Side-chain substitutions in a minibinder to an enterococcal bacteriocin

The target was a lactococcin 972 family bacteriocin from Enterococcus faecium.

Target sequence: MEICCWRRDFNCGVNGFKVYANYYHARAKHSATAKNGRGGQVRSVQKAGVRAYATCNATLTGNTGWWNVY

Starting binder sequence: SELDGELVNKDGKKIDIRIVKFVDDNGNVIYAVFLEQADGKQGSVAIIEYAKTDDVKKFEDLVIKAVDDMDFKSTDADKKLIADLIKEIMQ

A model of the two together, with the target as the first chain:
């Protein structure tokens, strides 16, 4: 079962096994980060115009998605 | 089934809350809560899952704890909003 937060630029969710985040910014360097509740995290940094994708193992609690613009 | 709300505290910080009810092929219910904060150059979403148990108070407490963990000082009005949204989605 997929649990997701739908937005045009930033999306994140949990599919039972993985937490994911993706983020797009047309004009600036940016990143997406997926974090779990046990210290696991993955960050993808991309240039303007390229969607960043990150995923890591999900935990029972503490899953988050993050976006940054530089 | 989806409900939205906004928490605002005395410091002027805000959290956008979204609660979604999912039903699987076997009829099992899972609720998801998404707590979003953003400040110009950065944002985050905390994701909370709660399996159906009929314990409304436990679900409320779980969400309130998650809000506190975001360094957001919830008001009594914020806590009432959380309670009201949970009651509505769980009917």

All structures and binding outcomes described here were computed, and none was measured in an experiment.

The first mutant, F34->Y/G40->D/G43->L/A46->I, was a far poorer predicted binder than the starting design, which served as the reference. In the reference, binder F34 lay against target I3, and G43, in the binder's fourth strand, formed a backbone hydrogen bond with target W67. Binder G40 and A46 only grazed the target. The mutant could not be placed reliably on the target. A leucine replacing glycine may have crowded the paired backbones, although the four changes could not be separated.

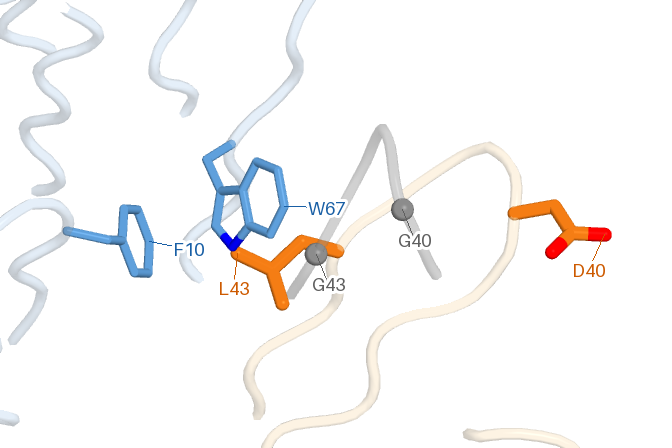
Binder G43->L and G40->D, overlaid on the reference pose near target F10 and W67, with old side chains gray, new ones orange and target residues blue. In every panel, a dashed line is a polar contact in that particular model; some don't hold up in repeat predictions, and the text doesn't count them.

With I48->D/E49->V/V56->A/L62->A, predicted binding was essentially unchanged, and the reference was kept. Binder E49, in the fourth strand, had brushed target V14, whereas the valine rested on target I3. This nonpolar pairing brought no net gain here. The other three positions, one in the same strand and two in the first helix, had no lasting contact with the target before or after.

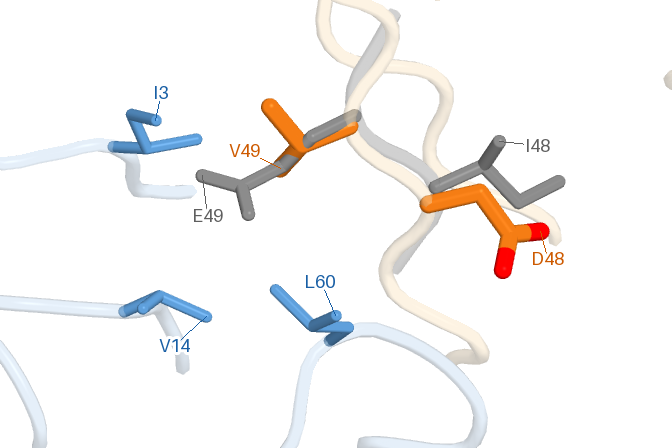
Binder E49->V and I48->D with target I3, V14 and L60.

F22->Y/E36->W/Q42->D/G43->I was predicted to be highly damaging. Binder F22, in the second strand, had covered target M1 and I3, and Q42 had lain against target W66 and N68, while E36 had no steady partner. No dependable complex emerged. As in the first mutant, a bulky residue had replaced G43, and crowding beside target W67 was a possible shared cause.

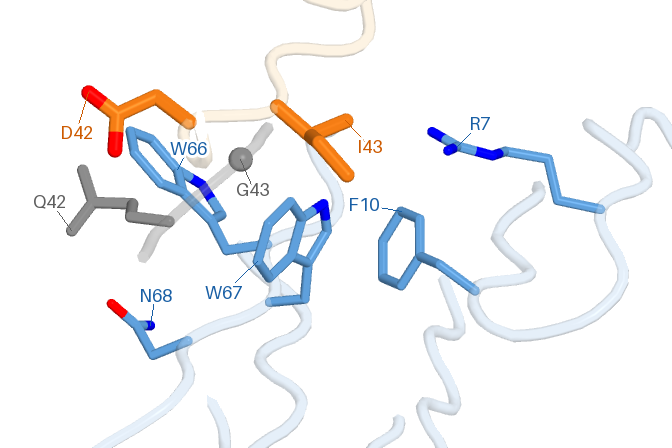
Binder Q42->D and G43->I, overlaid on the reference pose near target R7, F10, W66, W67 and N68.

The mutant F22->W/E36->Y/G43->W/A46->H was predicted to bind much more weakly, and its position on the target was uncertain. All four side chains had grown, including the one over target M1 and I3. Tryptophan at binder position 43 would need far more room than glycine, again at a point where the two backbones had been hydrogen bonded.

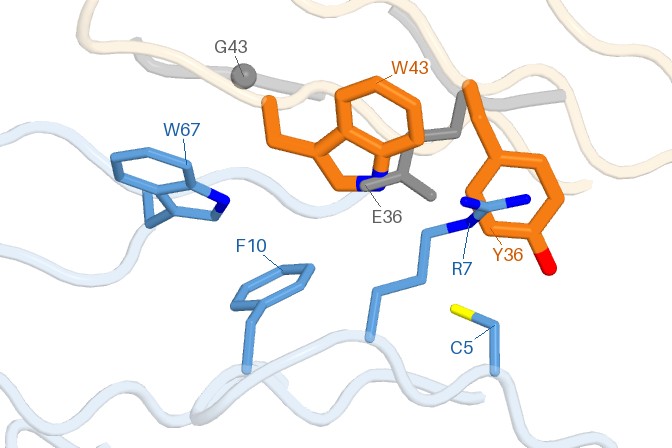
Binder G43->W and E36->Y with target C5, R7, F10 and W67.

A46->R/E49->L was predicted to be harmless but offered no advantage, so it was not adopted. Binder A46 had only skimmed target N63 and T64, and the longer arginine lay along T64. The leucine reached target I3, as valine had. The fourth strand thus accepted larger residues at these positions, but added contact did not in itself improve the prediction.

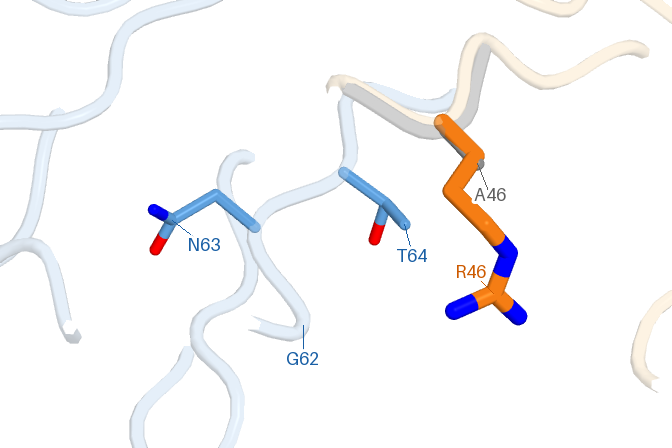
Binder A46->R with target G62, N63 and T64.

Predicted binding was sharply reduced by E36->A/K41->R/I47->V/E49->D. Binder I47 had rested on target G13 and V14; the shorter valine retained V14 and the backbone hydrogen bond to target N63 but lost G13. In the binder's loop, R41 preserved the lysine's backbone bond to target V69 without its packing on that residue. Binder D49 had no steady contact, and A36 gained one with target W6. Since the backbone bonds at 41 and 47 survived, the loss may have come from thinner side-chain packing around them.

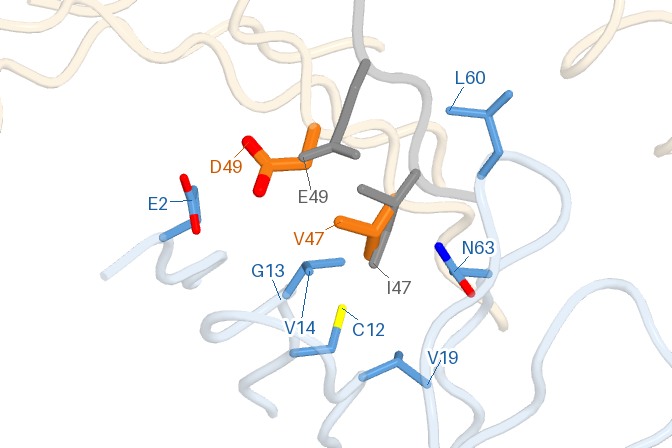
Binder I47->V and E49->D with target E2, C12, G13, V14, V19, L60 and N63.

F22->E/F34->Q/G40->E/S44->N was predicted to be tolerated, and the reference stayed in place. Removing both phenylalanines cost their packing on target M1 and I3, and the binder shifted, so that its I47 left target V14 for N63. Binder Q34 formed a hydrogen bond to the backbone of target C12, binder D16 a salt bridge with target R7, and binder E36 a hydrogen bond to target W67. Positions 40 and 44 kept their contacts with target W67 and W66, respectively. Polar interactions in a different pose appeared to compensate for the lost nonpolar ones.

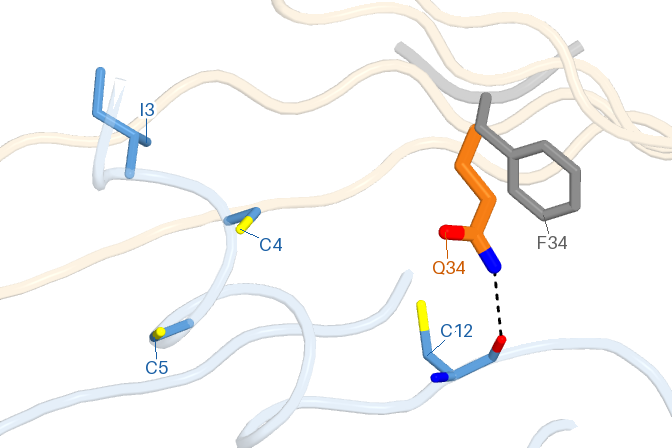
Binder F34->Q with target I3, C4, C5 and C12.

The mutant K41->E/Q42->N/E49->V/I86->V was a better predicted binder and became the reference. Binder E41 still lay against target V69, but the lysine's backbone bond to that residue gave way to hydrogen bonds with target H25 and W67, the latter involving the backbone. Binder N42 gave up the glutamine's contact with target W66, remained on N68 and bonded to the backbone of V69. Binder V49 met target I3, and E36 settled against target W67, while V86, in the second helix, made no steady contact. Because E49->V had brought no gain in an earlier combination, the rearranged hydrogen bonds at 41 and 42 were a plausible, though unisolated, source of the improvement.

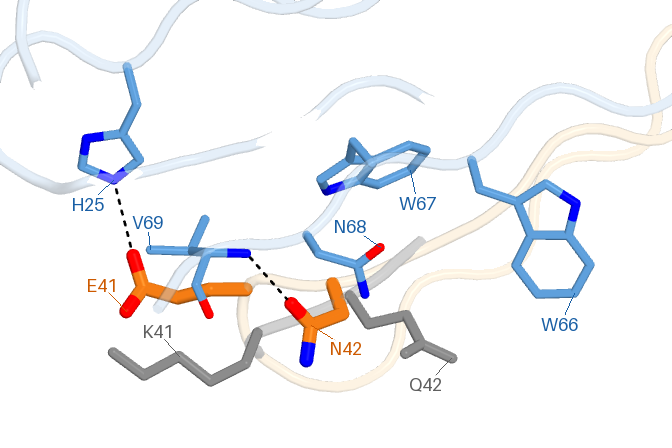
Binder K41->E and Q42->N with target H25, W66, W67, N68 and V69.

I30->Y/F34->W/N42->Y/V45->S was predicted to be very harmful, and no well-defined complex was obtained. In the reference, binder I30 lightly touched target M1 and I3, F34 spanned target I3, C4 and C5, and V45 sat on target F10 and C12 while its backbone bonded to target G65. Serine would cover that nonpolar patch poorly, and tyrosine was unlikely to reproduce the bond from N42 to target V69. The enlarged rings at 30 and 34 could also have contributed.

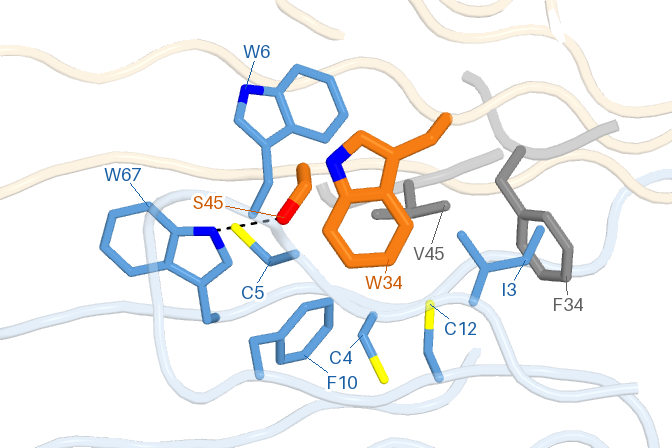
Binder F34->W and V45->S with target I3, C4, C5, W6, F10, C12 and W67.

With A38->V/T53->S, predicted binding was improved, and both substitutions were carried into a new reference. Binder A38, in the third strand, had only grazed target W67, whereas valine packed against it. Position 53, in a loop, had no steady target contact with either residue. The valine's extra methyl groups against the tryptophan offered the likelier explanation, although an indirect effect of the serine was not excluded.

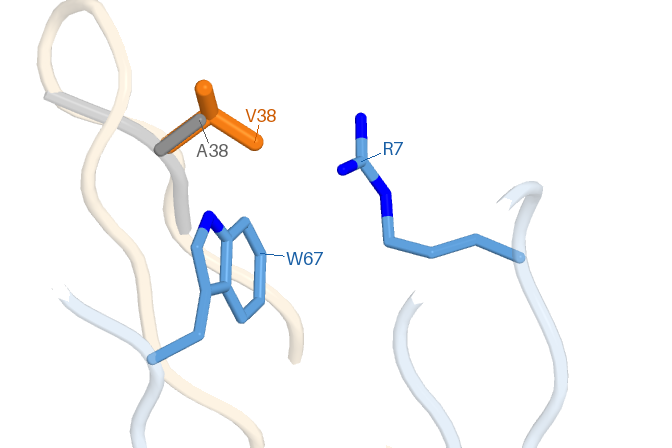
Binder A38->V with target R7 and W67.

V29->I/A66->S left predicted binding about where it had been and was not retained. These binder positions, in the third strand and first helix, did not engage the target before or after, consistent with the small effect of two conservative changes.

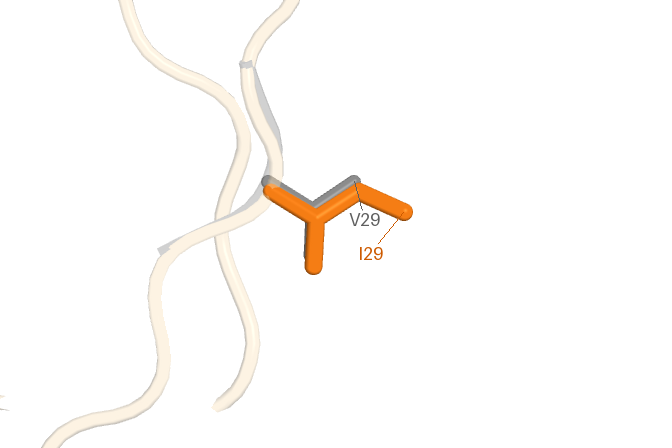
Binder V29->I, with no target residue close enough to be drawn.

The mutant I30->L/F34->Q/E41->R/G43->A was a much poorer predicted binder and lacked a reliable binding pose. The substitutions fell on residues that had contacted target M1 (binder I30), I3 to C5 (F34), and W67 and V69 (E41 and G43). Since F34->Q had been tolerated in another combination, it was not an obvious sole cause. Even a methyl group at position 43 may have been too much, but the charge reversal at 41 was also a candidate.

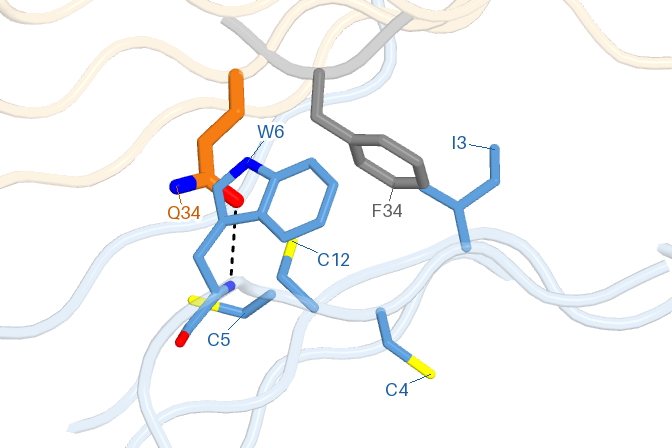
Binder F34->Q with target I3, C4, C5, W6 and C12.

R18->Y/E41->H/N42->D/V45->S was predicted to be severely damaging, with no settled placement on the target. Binder R18 had only brushed target W6, but V45 had been nestled among target C5, F10 and C12. As before, serine would put a small polar group on this nonpolar surface. Aspartate also lacked the amide with which binder N42 presumably donated its hydrogen bond to the backbone of target V69, and the effect of H41 could not be separated from these.

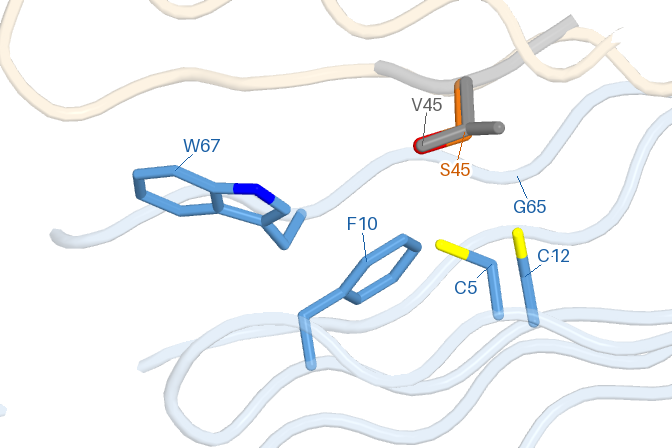
Binder V45->S with target C5, F10, C12, G65 and W67.

D24->G/V38->I/N42->E/I47->A was predicted to bind far more weakly, and no trustworthy complex was found. Binder I47 had covered target C12, G13 and V14, a stretch that alanine could hardly span; this agreed with the earlier loss when valine stood there. The mutant also replaced the hydrogen-bonding N42 with an acid, enlarged V38 beside target W67 and removed D24, which had just reached target M1. Any of these might have added to the loss.

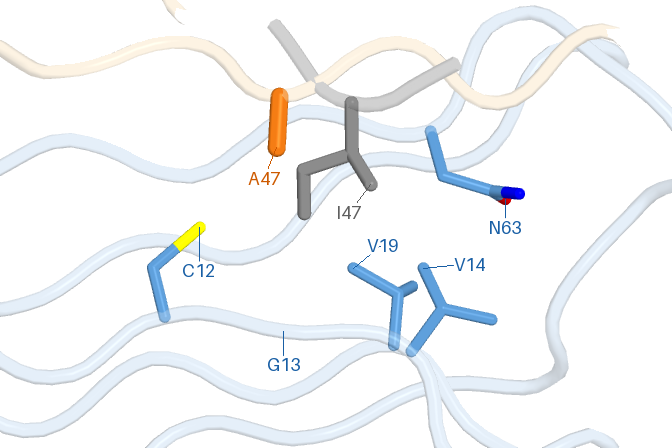
Binder I47->A with target C12, G13, V14, V19 and N63.

Predicted binding was reduced by V38->A/V49->S. Binder A38 still lay against target W67, though with less surface to offer, while S49 lost the valine's contact with target I3. This suggested that nonpolar bulk was useful at one or both positions.

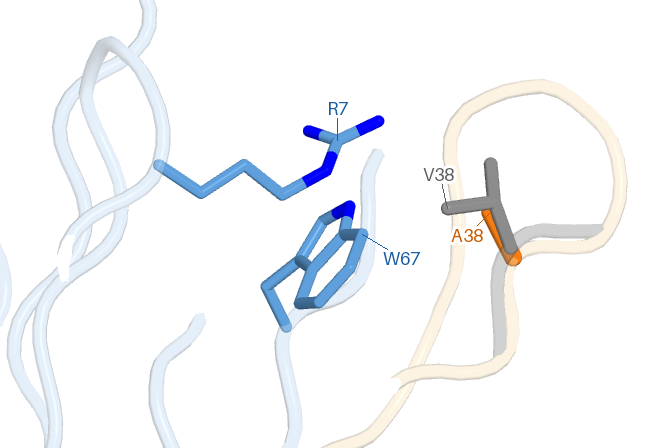
Binder V38->A with target R7 and W67.

D11->N/V20->I was predicted to be neither helpful nor harmful, and the reference was unchanged. Binder position 11, in a loop, and position 20, in the second strand, had no steady target contacts, and neither removing a charge nor adding a carbon created any.

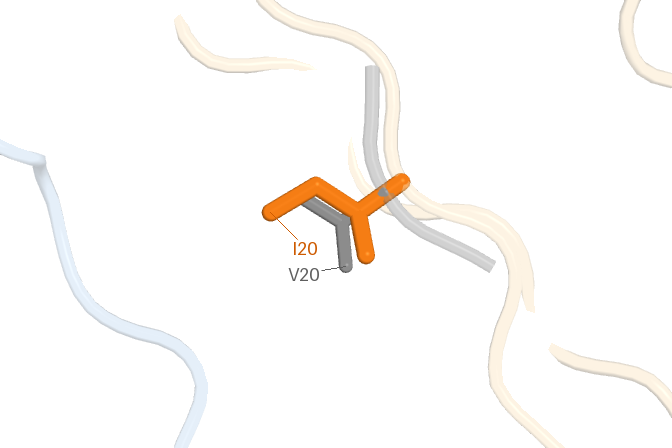
Binder V20->I, with no target residue close enough to be drawn.

The mutant V38->A/N42->Q was a far poorer predicted binder. Binder A38 no longer held against target W67, Q42 lost the asparagine's contacts with target N68 and V69, and binder E41 lost its backbone hydrogen bond to W67. The drop exceeded that for V38->A/V49->S, suggesting that side-chain length at 42 mattered. Both A38 and Q42 had been present in the starting design, however, so any preference for asparagine probably depended on neighbors such as E41.

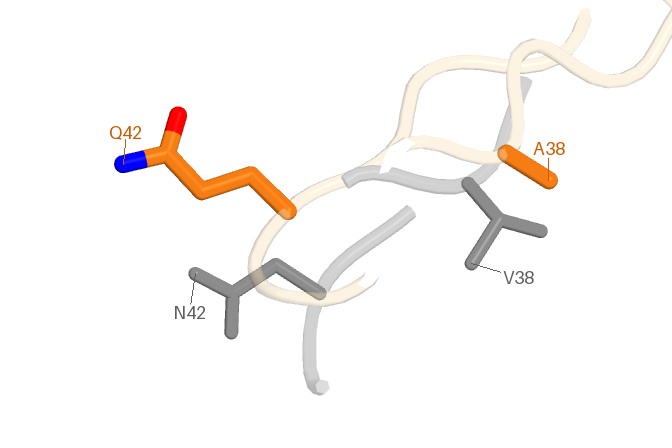
Binder N42->Q and V38->A, with the reference binder overlaid on the mutant's pose and no target residue close enough to be drawn.

The best design overall carried A38->V/K41->E/Q42->N/E49->V/T53->S/I86->V. It was a better predicted binder than the starting design, and its interface was modelled with confidence.

Final binder sequence: SELDGELVNKDGKKIDIRIVKFVDDNGNVIYAVFLEQVDGENGSVAIIVYAKSDDVKKFEDLVIKAVDDMDFKSTDADKKLIADLVKEIMQ

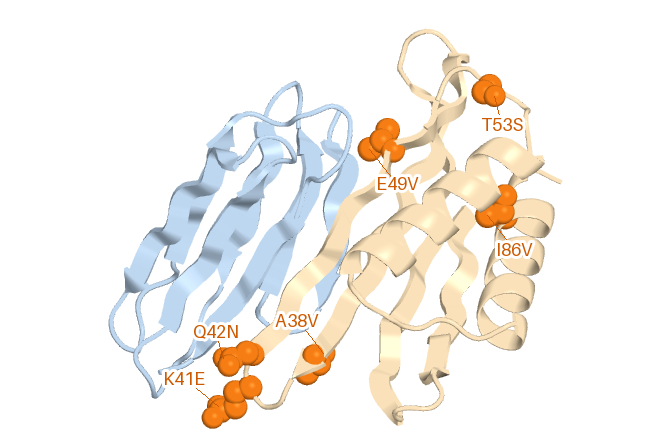
The final complex, with the target pale blue, the binder pale orange and side chains that differ from the start as orange spheres.

The predictions favored a binder strand paired with the target's backbone, through binder G43, V45 and I47 opposite target W67, G65 and N63. They favored glycine at 43, valine at 45 against target C5, F10 and C12, and isoleucine at 47 over target C12 to V14. Every mutant with a side chain at 43, or a smaller one at 45 or 47, fared much worse, so such changes appeared best avoided, although none was tested alone.

At one end of the strand, the favored arrangement was glutamate at binder position 41 with asparagine at 42, hydrogen bonded to target W67 and V69. Valine at 38 packed on W67, as did binder E36, which also formed a salt bridge with target R7. Mutants with arginine or histidine at 41, or acidic or aromatic residues at 42, all fared poorly. At the other end, nonpolar binder residues F22, I30, F34 and V49 covered target M1 and I3 to C5, though polar replacements for the phenylalanines were tolerated in a shifted pose. Conservative changes away from the interface offered no predicted gain on their own.